# Fitting a minibinder to a Gulosibacter serine hydrolase

How does a small helical protein cover greasy side chains that lie among arginines? Nonpolar surface favors burial, while charged groups need water or a partner. This site on a class A beta-lactamase-related serine hydrolase from Gulosibacter presents both to a 90-residue minibinder. Nothing here is measured: structures and outcomes alike are computed predictions.

Target sequence: MLDLSHARRLALRRGGRAHLLVTHRGDTVLDERLGVGAEAAFWPFSVSKIFIATLVWALRDDGVLDVDAPVANYWPEFAAAGKKAITVRDVLRHRSGLPRIGTEVDEVLVMTDWQRATSRIAAATPIHAPDQEPAYEWLAWGFILGEVARRATGAELDELLRERILEPIGASGTYLGLPDTERWRAVPFVGRDVSSIVTATVLNRASVRRAIIPAGGVSTRASDLTSLLEALRLGGDALDLDRATVTEMTAPSNAGRFDRYAGSRVWWGQGVQLGQPGKRALRASAFGRKSSARAFGHNGSNVSIAWTDPDRELTFVYLSGLIEPFPVNRLRLMAIEDAVLTAVDAA

Starting binder: MSKKEEFKEELDEFIDIAEDLLEDLKEDIESGEGPEARPQYEFLRIILYLMYFLKFKAEGNHEEAKKYKELFIKYLEEFIEKIKKLRKSK

Folding the sequences together gives this model.
Amino acid sequence: MLDLSHARRLALRRGGRAHLLVTHRGDTVLDERLGVGAEAAFWPFSVSKIFIATLVWALRDDGVLDVDAPVANYWPEFAAAGKKAITVRDVLRHRSGLPRIGTEVDEVLVMTDWQRATSRIAAATPIHAPDQEPAYEWLAWGFILGEVARRATGAELDELLRERILEPIGASGTYLGLPDTERWRAVPFVGRDVSSIVTATVLNRASVRRAIIPAGGVSTRASDLTSLLEALRLGGDALDLDRATVTEMTAPSNAGRFDRYAGSRVWWGQGVQLGQPGKRALRASAFGRKSSARAFGHNGSNVSIAWTDPDRELTFVYLSGLIEPFPVNRLRLMAIEDAVLTAVDAA
Amino acid sequence: MSKKEEFKEELDEFIDIAEDLLEDLKEDIESGEGPEARPQYEFLRIILYLMYFLKFKAEGNHEEAKKYKELFIKYLEEFIEKIKKLRKSK
Repeated sequence: MLDLSHARRLALRRGGRAHLLVTHRGDTVLDERLGVGAEAAFWPFSVSKIFIATLVWALRDDGVLDVDAPVANYWPEFAAAGKKAITVRDVLRHRSGLPRIGTEVDEVLVMTDWQRATSRIAAATPIHAPDQEPAYEWLAWGFILGEVARRATGAELDELLRERILEPIGASGTYLGLPDTERWRAVPFVGRDVSSIVTATVLNRASVRRAIIPAGGVSTRASDLTSLLEALRLGGDALDLDRATVTEMTAPSNAGRFDRYAGSRVWWGQGVQLGQPGKRALRASAFGRKSSARAFGHNGSNVSIAWTDPDRELTFVYLSGLIEPFPVNRLRLMAIEDAVLTAVDAA
Repeated sequence: MSKKEEFKEELDEFIDIAEDLLEDLKEDIESGEGPEARPQYEFLRIILYLMYFLKFKAEGNHEEAKKYKELFIKYLEEFIEKIKKLRKSK
């Protein structure tokens, strides 16, 4: 018998508005809705990257784009400042040398304005030649991949995501940019210290919630994110993806090299984050200390996190509106994940 | 389980996780592969000493609680001094 009571208690103790949804072998084994209903829509930070990476790989399978082609083949303006050779795959792998759109303040100021964000990215000089080192691309990743997708298809990115990814898996509560008509579903961010309150205030603005921010602003409900991860865990048939594509998307591109913009060693796939392999991977995996090397998903600023572990047939989704500072946020999420992994391994 | 017992269990779990994280960050720093991990290491270490202080205080172990309170204060002051130096160099 699978006993998740410890994980449940840890989530309740953390508090805040949250949804913890865990499936094992395709069955829901934990569904804790803390101060929210099933239709609650969370702004999940970089958990959004799972949706966008899946879209890019799907467009590759459809023959619409080539991940090994230069970004500039689709977006000619991107070639400026020595970027002609940067490929779509370099961006997927966080190897484009464009970890920021200007300063951190600049990123916050431009992230709701697609034209300003993409214009600054096109003009930017990379910090290194392509594919030299990982350098986590917090927001630029999404704008680059999104502009490629828009240029390659002629379609708006939110429509493309909806038609190609969301509709096939029935993800009717997920939006790239949350429409005002759906704002009643939005979970507000809350902070308990000065810096977290400031962050919450910025991210609670209606302009942020409705903006097309591919790397952070795919507002989703827990069941939709579970459906996406389960579709990928099972090989991609529900998304009309070749199994080999899911294998390629989740193949390591960084063997635990330190990523100074992520601030840690990270196992990157080809658009997603991976679990830690072996003993040498005692470094803080976002997916718990016992994570499998084949696990994949993404951390969302230690506020939300989602992943699937094919070896355990386990999918973990934790969406939250509670912003807490480092290290409290990391310790609390890791404890919940460890509790789930321990319970599954004991069964 | 009482609320006091639940607090001690969670604190022990957080201490255990923090110890693992500190060891990983320390290896990154000492190997030279990740010197950028030092601020995280130093801040997490401060929080770990605070957690040990709280643990031993709750257990009534006044000698160990005093030890970790002093370590917490020492490293917090060192961290604050580092931040002041960085601001002045700007």

Each candidate adds mutations to the reference, the best design so far, which is initially the starting binder. Mutated residues always belong to the binder, and the residues they touch belong to the target.

## The nonpolar patch and its charged border

What is your best estimate: does A18Y with A37I strengthen, weaken or preserve binding? A18 grazes target L331, and A37 rests on F258.

Prediction: Weakens it greatly, by this estimate. No reliable pose emerges. Both mutations add bulk, so crowding is plausible at either position.

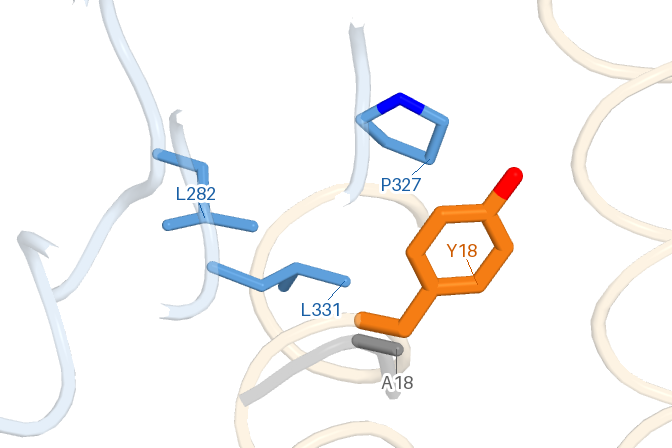
A18Y near target L282, P327 and L331, with the old side chain gray, the new one orange and target residues blue. The close-ups each come from a single predicted structure, whose polar contacts are dashed; a bond that most other predictions lack is treated as absent in the text.

Imagine a binder differing from the reference only by I17W, E33L and G34A. I17 nestles among target R289, L331, M334 and A335, E33 forms a salt bridge with R265, and G34 skims F258. How would affinity compare?

Prediction: Far lower expected affinity than the reference. The binder cannot be placed with confidence. Tryptophan may overfill the isoleucine's space, and leucine cannot pair with arginine.

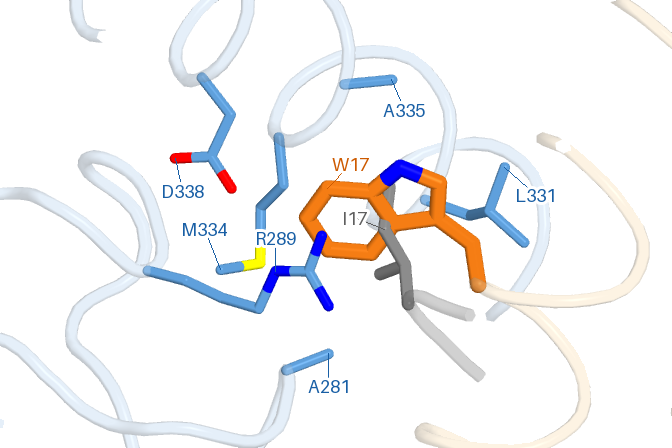
I17W among target R289, L331, M334 and A335.

Quick check on D16W with E36W: gain, loss or wash? D16 holds target R289 through a salt bridge and a backbone hydrogen bond, while E36 lies against R260.

Prediction: A large predicted loss. The pose is uncertain, but trading two acids for bulky rings probably suits these arginines poorly.

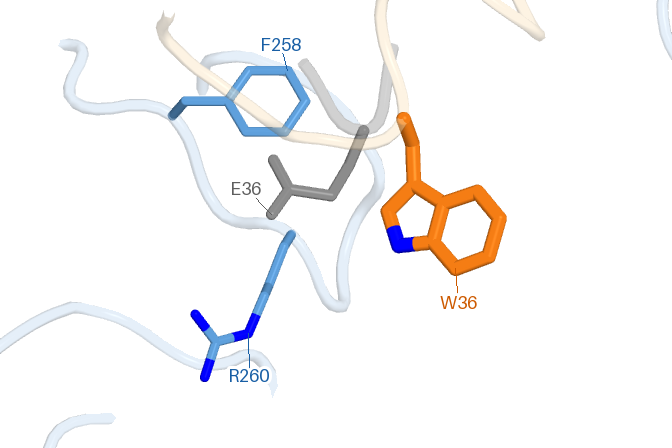
E36W, laid onto the earlier design's pose, beside target F258 and R260.

What do I17L, L21Q and E33W do to affinity? I17 sits among target R289, L331, M334 and A335, L21 brushes R330 and L331, and E33 pairs with R265.

Prediction: They lower the modelled affinity. L17 loses target L331, Q21 makes only glancing contacts, and W33 gives up the salt bridge to lie on F258. Binder E10 also stops packing against target R13. Altered branching and lost charge may both contribute.

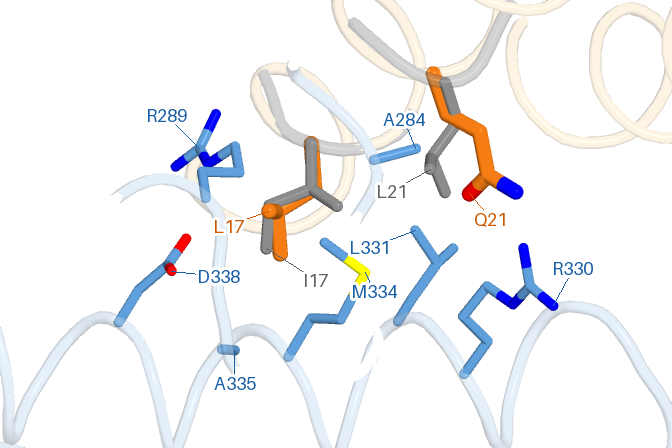
I17L and L21Q near target R289, R330, L331 and M334.

Is there any binding benefit from F14L with D24T? F14 covers target L331, R332 and A335, and D24 leans on L282 and R283.

Prediction: None; the pair is a large predicted liability. No dependable pose remains. Leucine may fit the phenylalanine's place poorly, or threonine, which branches close to the backbone, may unsettle the helix.

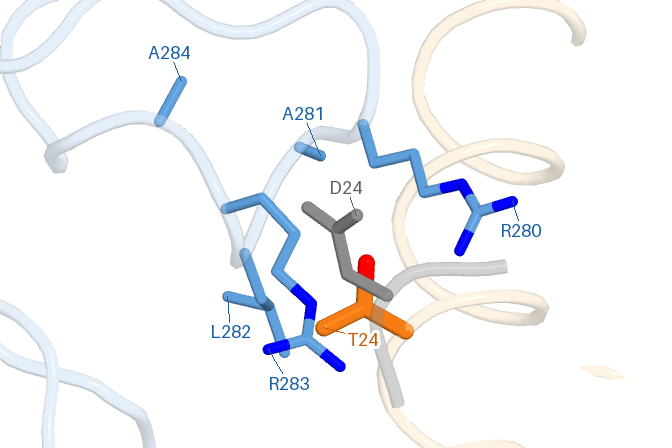
D24T beside target R280, L282 and R283.

Should E9D with D16E be a priority for making? E9 only just reaches target H6, while D16 has its salt bridge and backbone hydrogen bond with R289.

Prediction: No, predicted binding falls. D9 has no lasting contact, and E16 keeps the salt bridge but loses the hydrogen bond. Charge is conserved, which suggests that side-chain length matters.

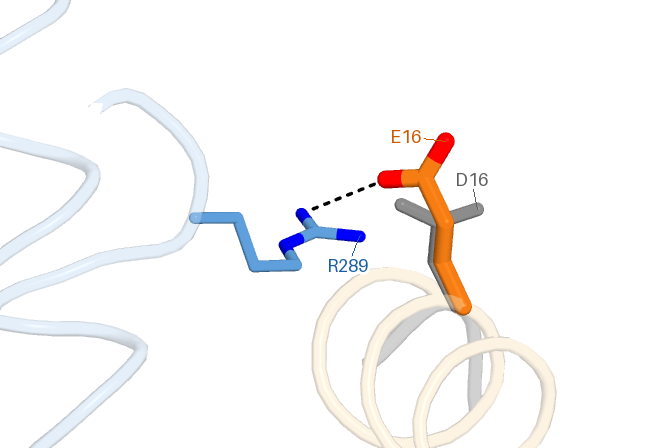
D16E beside target R289.

Would you estimate that I17S with E33D strengthens, weakens or preserves binding? I17 lies between target R289 and the L331, M334 and A335 cluster, and E33 reaches R265.

Prediction: Weakens it sharply, by this estimate. No convincing pose forms. Small, polar serine probably leaves nonpolar surface uncovered, and aspartate may fall short of the arginine.

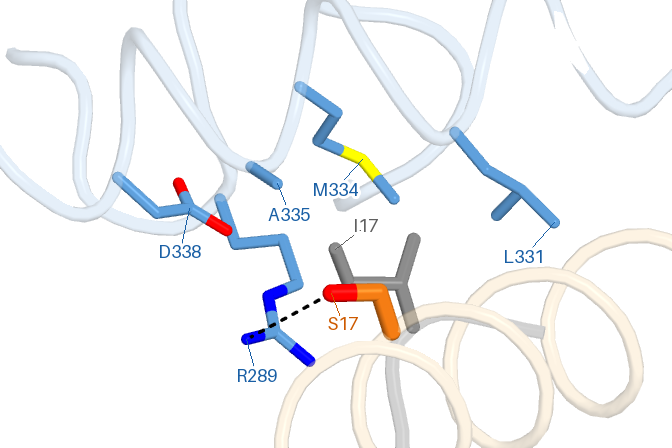
I17S among target R289, L331, M334 and A335.

Picture the reference with only E33V and M51V changed. E33 pairs with target R265, and M51 touches L331. How would affinity compare?

Prediction: Much lower computed affinity. V33 meets target F258 without a salt bridge, and V51 has no stable contact. Binder A18 and L21 gain packing, but binder F14 loses target R332 and A335, and binder E36 loses target R260. Reduced reach and charge may shift the whole interface.

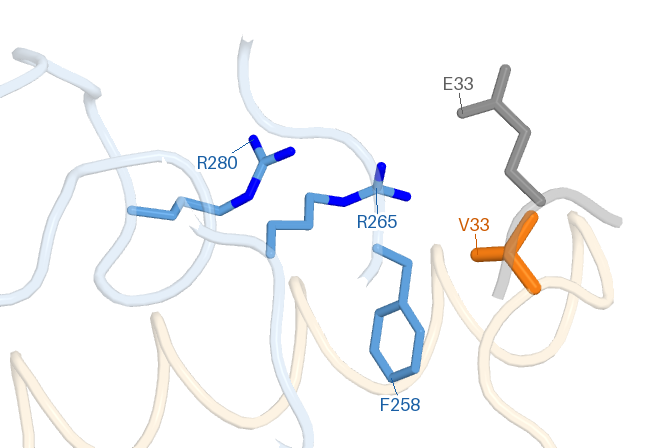
E33V near target F258, R265 and R280.

Gain, loss or wash for E13Q, D16W and I17Q? E13 hydrogen-bonds to target H6, D16 pairs with R289, and I17 covers the patch around M334.

Prediction: A heavy predicted loss. With no trustworthy pose, the cause is unclear, though removing an arginine's partner and putting an amide on nonpolar surface could both be costly.

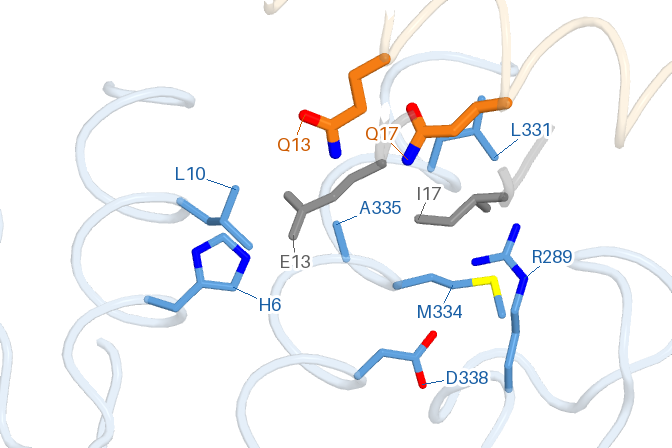
I17Q and E13Q near target H6, R289, L331 and M334.

## The aromatic loops and neighboring arginines

What do G34V and L44F do to affinity? G34 lightly touches target F258, and L44 rests on P327.

Prediction: Nothing meaningful; predicted affinity holds about steady, and the reference stays. V34 packs against target F258, and F44 spans F326 and P327. Binder E9 gains target H6 and R9, while binder F14, D28 and E36 each lose some packing. These changes may cancel.

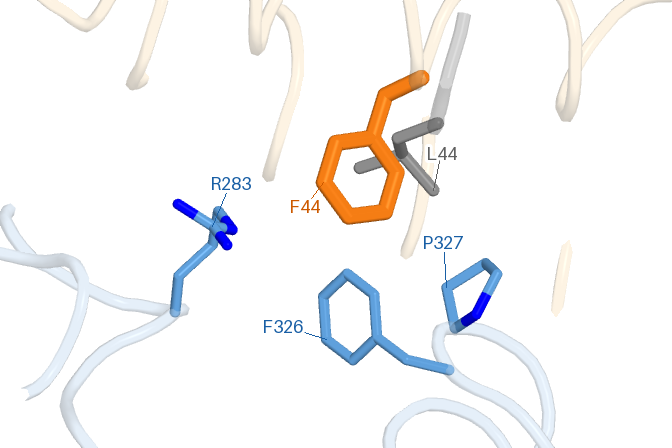
L44F beside target R283, F326 and P327.

Do F7L, D20H and E33A bring any binding benefit? F7 grazes target R13, while D20 and E33 form salt bridges with R289 and R265, respectively.

Prediction: None; they are a predicted liability. L7 settles on target R13, H20 hydrogen-bonds to the R280 backbone while still touching R289, and A33 meets F258. These contacts apparently fail to repay the lost salt bridges.

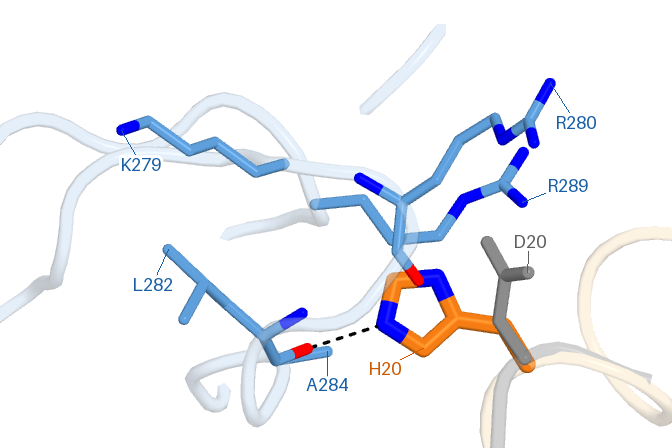
D20H near target R280, L282 and R289.

Should F14M with E36V be prioritized? F14 lies across target L331, R332 and A335, and E36 touches R260.

Prediction: Yes, predicted binding rises, and this candidate becomes the reference. M14 keeps target L331 and R332, while V36 contacts F258, R260 and G263. Binder F7 and E9 engage target R13 and H6, respectively, although binder A37 leaves F258. Valine may fit the loop more snugly, and flexible methionine may adapt where leucine might not, but neither mutation is tested alone.

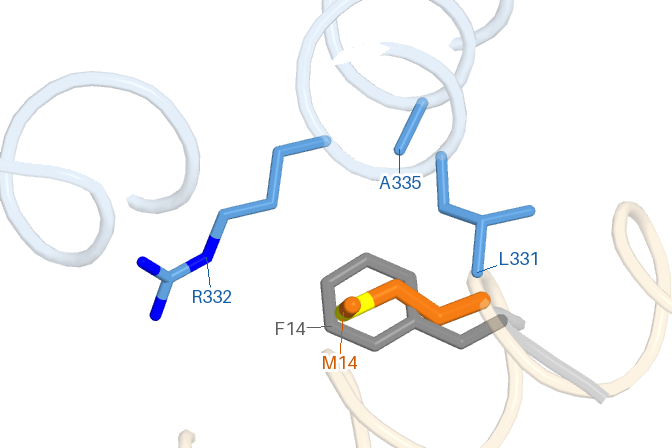
F14M beside target L331, R332 and A335.

By your estimate, do F7A, D24Q and I47T strengthen, weaken or preserve binding? In this reference, F7 rests on target R13, D24 pairs with R280 and hydrogen-bonds to the A281 backbone, and I47 touches P327.

Prediction: They strengthen it, by this estimate, and all three carry forward. A7 merely brushes target R13, Q24 skims R265 and R283, and T47 stays on P327. The contacts do not explain the improvement.

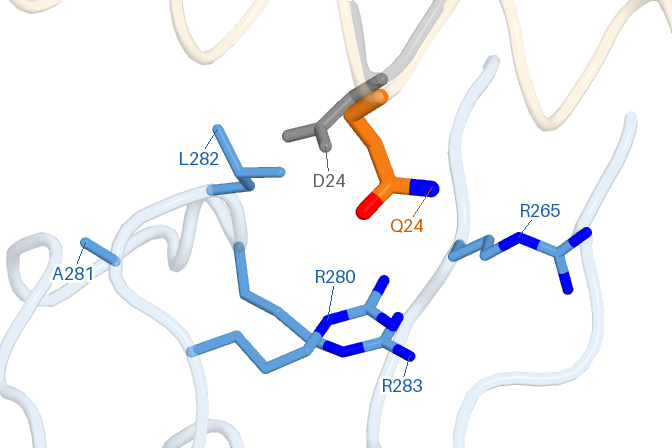
D24Q near target R265, R280, A281 and R283.

## The first helix's acidic face

Suppose the reference changes only by E9D, D20E and D28N. E9 now hydrogen-bonds to target H6 and pairs with R9, D20 pairs with R289, and D28 touches F258 and pairs with R265. How would affinity compare?

Prediction: Far lower modelled affinity. D9 loses its hold, and binder M1 leaves target R9. E20 retains its salt bridge, while N28 keeps target F258 but holds R265 only by a hydrogen bond. The lost charge pairs at binder positions 9 and 28 are the likeliest causes.

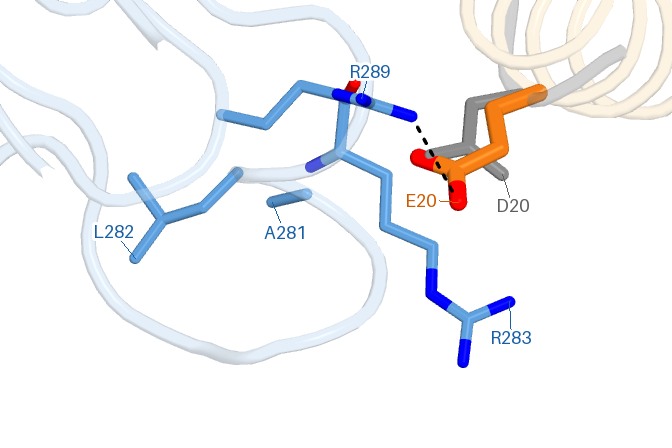
D20E beside target R283 and R289.

Quick check on E13D with F43L: gain, loss or wash? E13 now simply rests against target H6, and F43 covers F326 and P327.

Prediction: A predicted gain, and both mutations are kept. D13 hydrogen-bonds to target H6, while L43 retains only F326. The shorter acid may align better with the histidine, though leucine could also contribute.

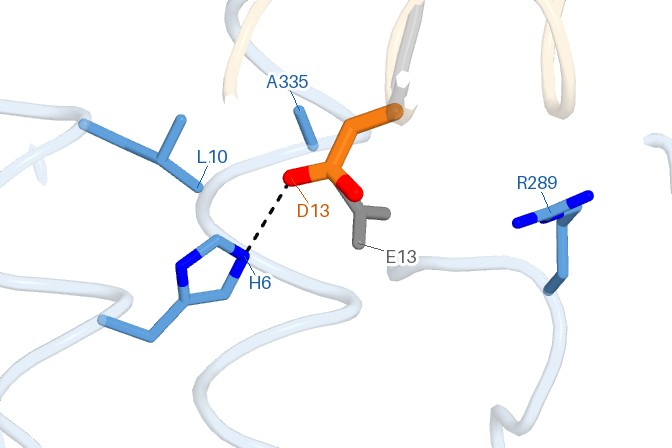
E13D near target H6 and L10.

## The whole interface

The best design carries F7A, E13D, F14M, D24Q, E36V, F43L and I47T. It is predicted to bind far better than the start, with a confidently modelled interface.

Final binder: MSKKEEAKEELDDMIDIAEDLLEQLKEDIESGEGPVARPQYELLRITLYLMYFLKFKAEGNHEEAKKYKELFIKYLEEFIEKIKKLRKSK

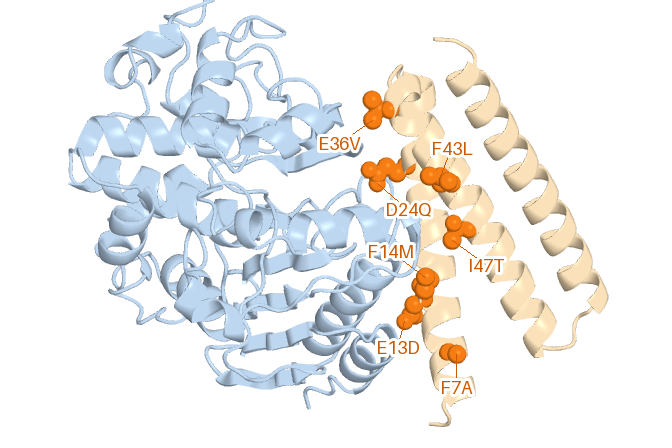
The final complex, with the target pale blue, the binder pale orange and side chains that differ from the start as orange spheres.

The predictions favor a nonpolar center built from moderately sized side chains. Binder I17, M14, A18 and M51 gather around target L331, while binder L43, L44 and T47 cover target F326 and P327. Compact V36 on the binder fits the target's F258 loop, where binder Q40 hydrogen-bonds to the backbone of target G263.

Around that center, they favor acids of suitable reach: binder E9 for target R9, E10 for R13 and R332, D13 for H6, D16 and D20 for R289, D28 for R265, and E33 for R265 or R260. Not every acid is needed, since those at binder positions 24 and 36 disappear in improved candidates.

On the binder, the predictions argue against replacing I17, D16 or E33, shortening E9 or M51, and adding bulk at A18 and A37. Every candidate combines mutations, so each of these cautions is an inference from grouped changes.